# Substitutions in a minibinder against a putative Geobacteraceae nucleotidyltransferase

The target was a putative nucleotidyltransferase from Geobacteraceae.

Target sequence: MTETIRAFFAGDEAVTAVYLFGSQATGKATAKSDIDLAVLLREKPAYDYRLRAMSDLASLLKTEVDVLVLDQCGILMQRQVLKHGIVLYERDRRARLAFEIRSRKMYFDFLPAHHLFVSKREERLLQGDGNG

Starting binder sequence: MSRPQRYFQEVYMEIGRAEAARGARGFSREGRRRLIAAAAVDDLVEAYEEGRRTKEDLKILLEIAEEEGDEPMAAILRRVLEIIEEEEA

Backbone model:
Amino acid sequence: MTETIRAFFAGDEAVTAVYLFGSQATGKATAKSDIDLAVLLREKPAYDYRLRAMSDLASLLKTEVDVLVLDQCGILMQRQVLKHGIVLYERDRRARLAFEIRSRKMYFDFLPAHHLFVSKREERLLQGDGNG
Amino acid sequence: MSRPQRYFQEVYMEIGRAEAARGARGFSREGRRRLIAAAAVDDLVEAYEEGRRTKEDLKILLEIAEEEGDEPMAAILRRVLEIIEEEEA
């Protein structure tokens, strides 16, 4: 799929993992869709890391590329990436999974109580699964 | 397209019956913790079923939780692996 992306990040020892997310990950991409990447880094990056990565990848891929530094995102964005994203590249599987478990724990500790309970609509769907 | 809340629904009904039997008007702190854990179970089962995470990923996550002494997370991951193996049989 995106061997160019893998090769780009594999050359940087600070990169623990890279996720593809957004419309490209869900299969809903159009010809105008940007590529959305989330990068998990071993350490805090240089201040210009995102801009340099976005510029270099846009040149290599001939399209706009958005790059997030995953561990600098808020917990809700981390959740979206981890829930819907595809792992494109990983240098250190154990480190990636250690991050994921911490992020999941923080998300579920943050979650409002009513979001965790079956809603009235969901109860109706469960009762009327033949309602088709 | 899946909305997999099967384990969450089981726990919700179990806790709801127990709390109603005691005349409670809502879930205790313990009940809420169990529901949060159940949601985490369903979330990880969904990730596996949709191919976003592998069984090896889940086993490594369990190892990490055990090494860190995170028993609540370890219990979640053990349940996830049990469900996945039962559904593959």

All structures and effects on binding described here were predicted by computation, not measured.

## F27L

Binder loop residue F27, which rested against target F117, was replaced by leucine. The resulting binder was predicted to be about as tight as the starting design, which remained the baseline. L27 made no stable target contact, and binder L35 and E56 lost their packing against target F117 and R93, respectively. The aromatic pairing therefore seemed dispensable in this background.

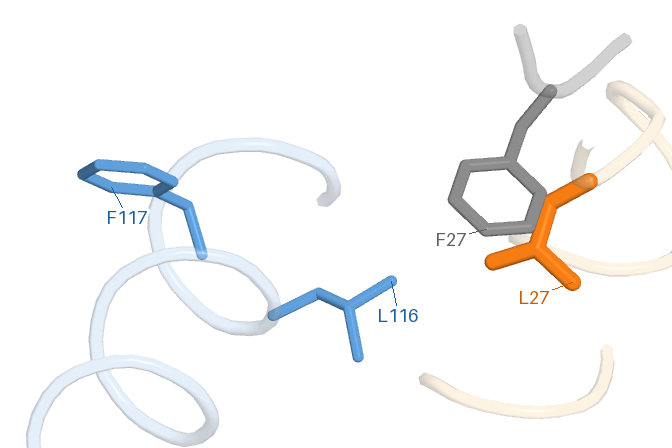
F27L beside target L116 and F117, with the old side chain in gray, the new one in orange and target residues in blue. These views use one predicted model apiece and draw its polar contacts as dashes; the text goes by what most predictions agree on, which may be fewer bonds.

## L61T

In binder helix 3, L61 lay against target L97 and I101 and was changed to threonine. Calculations indicated that L61T favored complex formation, and this variant became the baseline. T61 kept the contact with I101 but no longer reached L97. A smaller side chain may have let the helix sit more comfortably, although the contacts alone did not explain the gain.

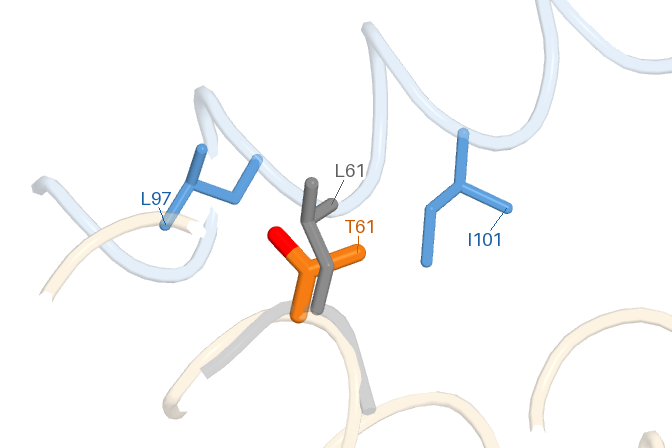
L61T with target L97 and I101.

## E56F

Phenylalanine replaced binder E56, a helix 3 residue that both lay against target R93 and formed a salt bridge with it. In the presence of E56F, modelled binding appeared diminished, and the glutamate was retained. F56 still touched R93, but the binder shifted and its R53 lost a hydrogen bond to the backbone of target G85. The missing charge pair, the shift or both probably accounted for the cost.

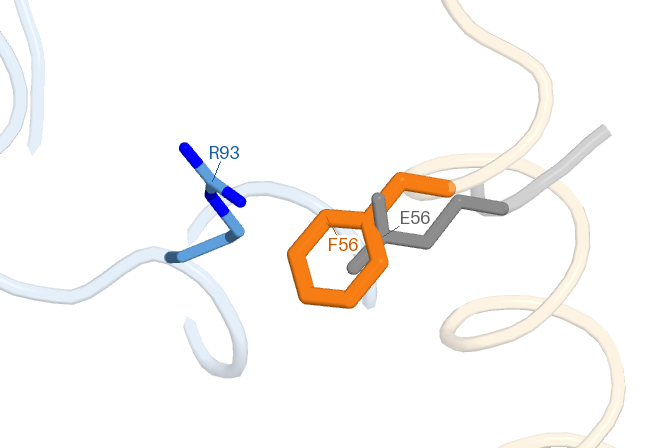
E56F with target R93.

## Q9D

Q9, in binder helix 1, had no persistent target contact and was changed to aspartate. Predicted recognition of the target was intact but no better, so the baseline stood. D9 formed a salt bridge with target K120. Such pairs often barely repay the cost of removing water from their charges, which may have been the case here.

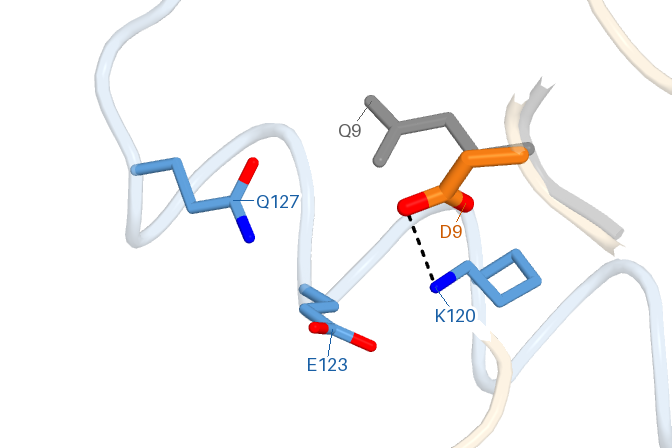
Q9D with target K120, E123 and Q127.

## Q9N

The same unengaged glutamine was shortened to asparagine. Predicted affinity was essentially unaltered, and Q9 was kept. N9 found no lasting partner, while binder R53 lost its hydrogen bond to the backbone of target G85. That bond had also disappeared with E56F, so its loss alone was unlikely to explain the earlier decline.

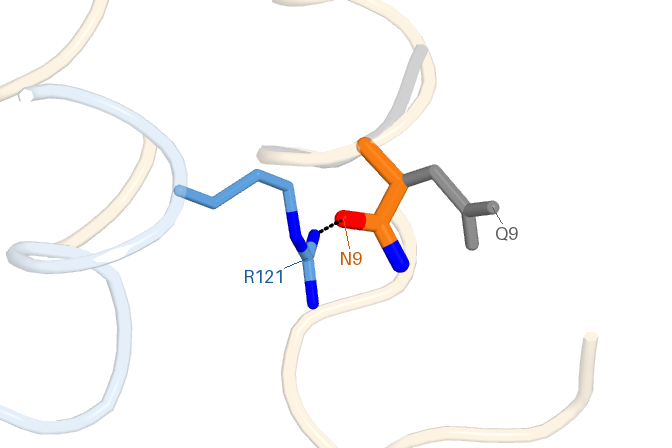
Q9N with target R121, the old binder superimposed on the new pose.

## R6H

Histidine replaced R6, another residue of binder helix 1 without a stable target partner. The variant was computed to bind about as tightly as the baseline and was not adopted. H6 was likewise unengaged, suggesting that a positive charge here mattered little.

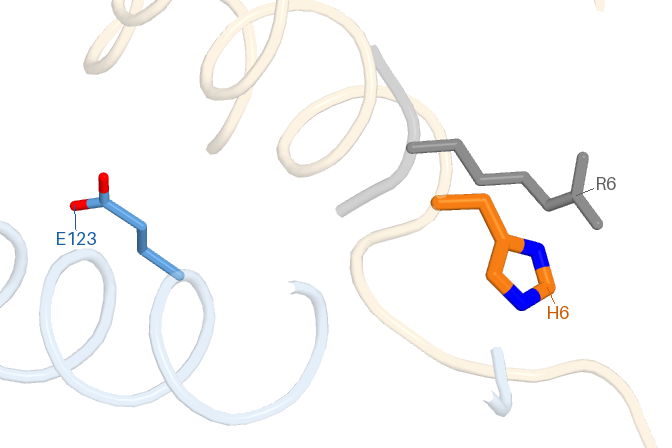
R6H with target E123.

## S2N

S2, in the binder's N-terminal loop, made no sustained target contact and was changed to asparagine. Calculations indicated that S2N was roughly neutral toward complex formation, leaving the baseline in place. The binder shifted on the target, but N2 remained free of steady contacts.

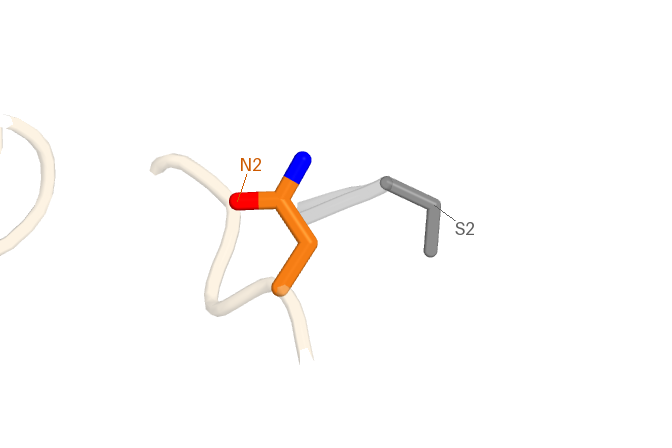
S2N, with the old binder superimposed on the new pose and no target residue near enough to be drawn.

## D57W

D57, in binder helix 3, formed salt bridges with target R93 and R96 and lay against target L97. With tryptophan in its place, predicted binding appeared greatly diminished, and the substitution was rejected. The variant could not be placed reliably on the target, so its contacts were unknown. Exchanging a compact carboxylate for a bulky neutral ring system presumably removed both charge pairs and crowded the site.

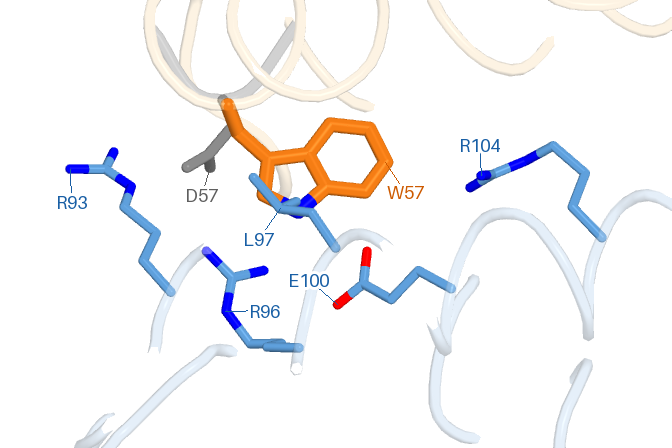
D57W superimposed on the earlier design's pose, with target R93, R96, L97, E100 and R104.

## A65L

A65, in binder helix 3, had no stable target contact and was enlarged to leucine. In the A65L variant, predicted recognition of the target was far better, and L61T+A65L became the baseline.

L65 reached target I101, and the binder settled into a shifted position. Binder F27 gained contact with target A113, while binder R32 formed a salt bridge with target D109 and a hydrogen bond to its backbone. In exchange, binder A40 lost contact with target F108, binder D43 its salt bridge with target K83, and binder R53 its hydrogen bond to the backbone of target L82. Fuller burial of hydrophobic I101 was a plausible source of the gain, though its share could not be separated from that of the wider rearrangement.

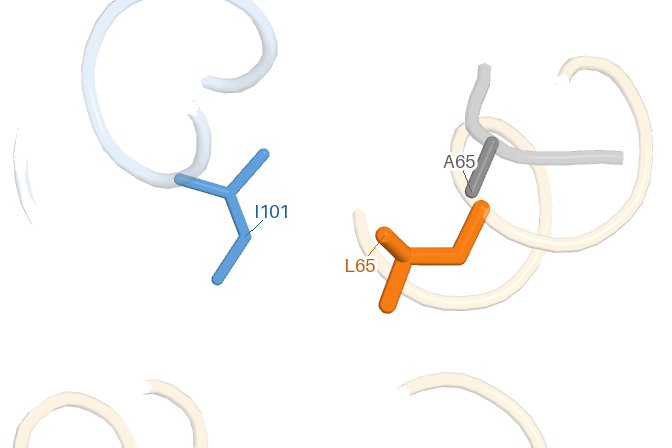
A65L with target I101.

## I64F

The neighboring binder residue I64, which contacted target R94, L97 and A98, was changed to phenylalanine. Expected affinity was about the same, and isoleucine was retained. F64 kept A98 and reached target I101 but left R94 and L97, apparently trading one patch of packing for another of similar value.

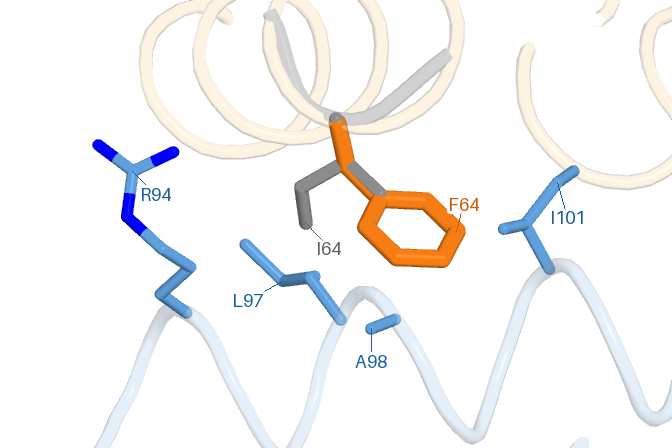
I64F with target R94, L97, A98 and I101.

## R53M

Binder loop residue R53 formed a salt bridge with target E100 and a hydrogen bond to the backbone of target G85, while lying near the like charges of target R96 and R104. Its replacement by methionine gave a binder predicted to be about as tight as the baseline, which was kept. M53 rested against target L97. Binder D43 regained its salt bridge with target K83, but binder R52 now lay near the positive charges of target K83 and R104. Favorable and unfavorable changes probably offset each other.

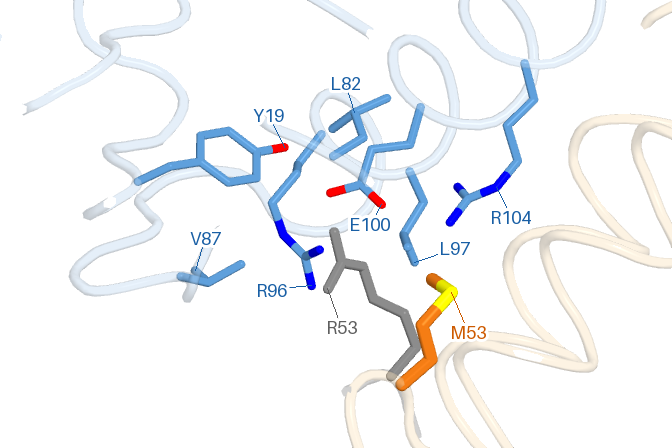
R53M with target residues including R96, L97, E100 and R104.

## E56W

In the L61T+A65L baseline, binder E56 lay against target R93 without a salt bridge; it was now changed to tryptophan. The substitution was calculated to be about neutral toward complex formation and was not carried forward. W56 only grazed R93. The contrast with E56F suggested that an aromatic residue was costly where it displaced a charge pair, although both the ring and the background differed.

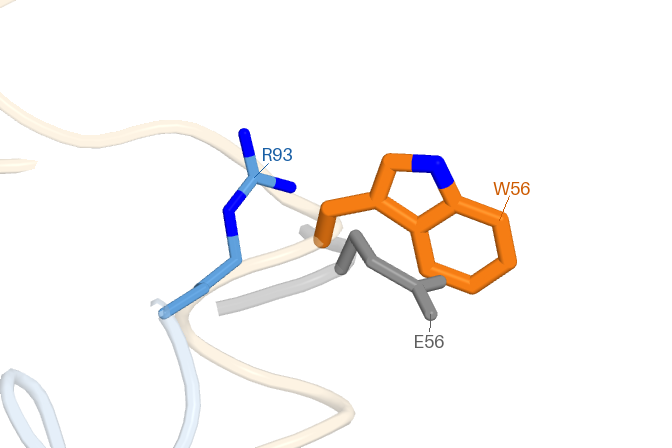
E56W with target R93.

## M1I

The binder's first residue, M1, brushed target Q127 and was replaced by isoleucine. In the presence of M1I, modelled binding appeared unaffected, and the baseline stayed. I1 had no lasting contact, implying that the marginal one had contributed little.

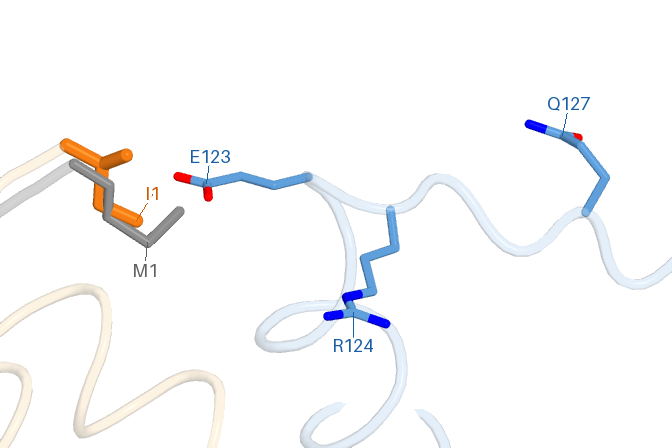
M1I with target E123, R124 and Q127.

## L44W

L44, in binder helix 2, leaned on target R104 and was enlarged to tryptophan. Predicted recognition was intact but not improved, so leucine was kept. W44 spread across target L97, E100, I101 and R104. Binder Q5 and D42 engaged target R124, and binder I64 exchanged target A98 for I101. However, binder R32 and A40 lost their packing against target A113 and R104, respectively. The adjustments needed to house the ring may have cancelled the benefit of its broader footprint.

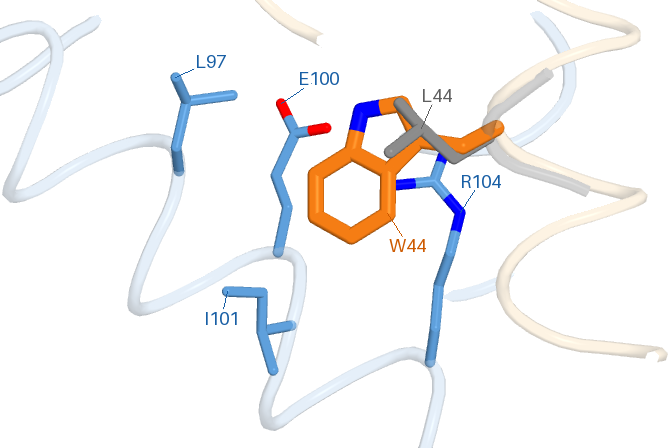
L44W with target L97, E100, I101 and R104.

## I36Q

Glutamine replaced I36, which sat in binder helix 2 against target F108 and D109. Computed affinity was essentially unaltered, and the baseline was retained. Q36 preserved that packing and hydrogen-bonded to the backbone of both residues, while binder R32 lost its hydrogen bond and salt bridge to D109. The new polar contacts thus seemed merely to replace existing ones.

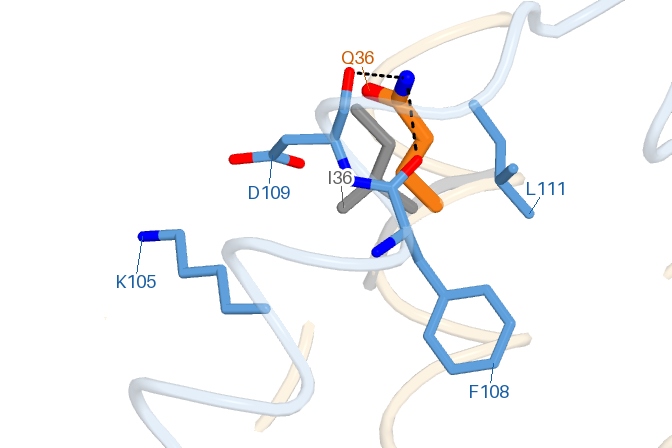
I36Q with target K105, F108, D109 and L111.

## E63Q

E63, in binder helix 3, formed a salt bridge with target R94 and was neutralized to glutamine. The resulting binder was predicted to be about as tight as the baseline and did not replace it. Q63 made only glancing contact with R94. Binder E67 also paired with that arginine in the baseline, which may have made the charge of E63 redundant.

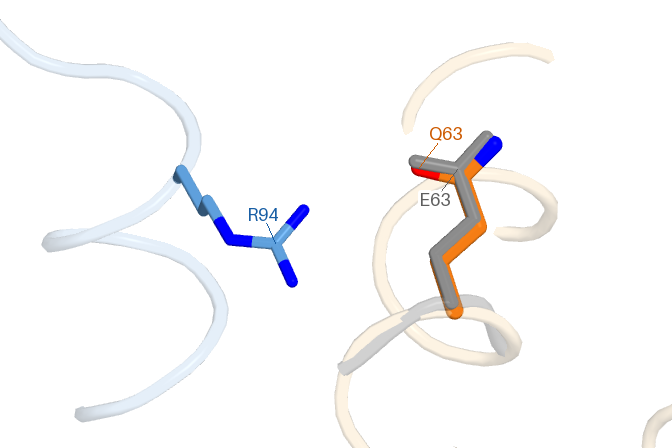
E63Q with target R94.

## L61T+A65L

The best design overall was L61T+A65L. It was predicted to bind far better than the starting design, and its interface was modelled with confidence.

Final binder sequence: MSRPQRYFQEVYMEIGRAEAARGARGFSREGRRRLIAAAAVDDLVEAYEEGRRTKEDLKITLEILEEEGDEPMAAILRRVLEIIEEEEA

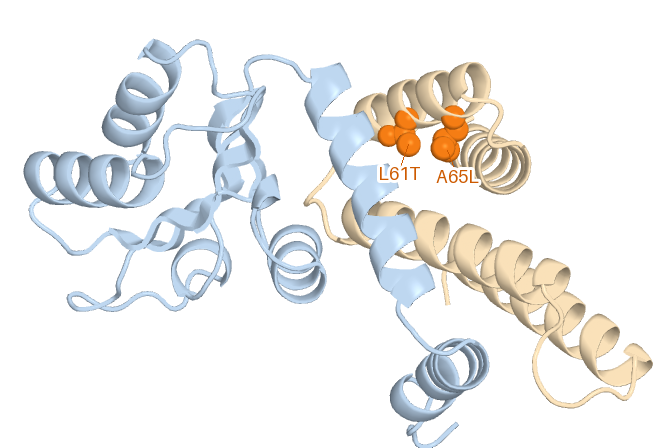
The final complex, with the target in pale blue, the binder in pale orange and the side chains changed by L61T+A65L as orange spheres.

The predictions favored a binder whose helix 3 covered target L97, A98 and I101 with suitably sized side chains: threonine over leucine at position 61 and leucine over alanine at 65, alongside binder I60, I64 and M73. Binder F27, L35, I36 and A39 covered a second, largely nonpolar surface comprising target F108, A113, L116 and F117, although positions 27 and 36 each tolerated a substitution.

Around these patches, the models placed acidic side chains opposite the target's basic ones. A small acidic residue at binder position 57, facing target R93 and R96, appeared the most important of those examined. Binder D43, E46, E67 and D70 also formed salt bridges but were not varied.

The predictions argued against a bulky aromatic residue at binder position 57, or an aromatic one at 56 when its glutamate was paired with target R93. They offered no clear reward for the substitutions near the binder's N terminus or for larger rings at 44 and 64. Overall, they favored preserving the charge pairs of binder D57 while fitting moderately sized side chains around target I101.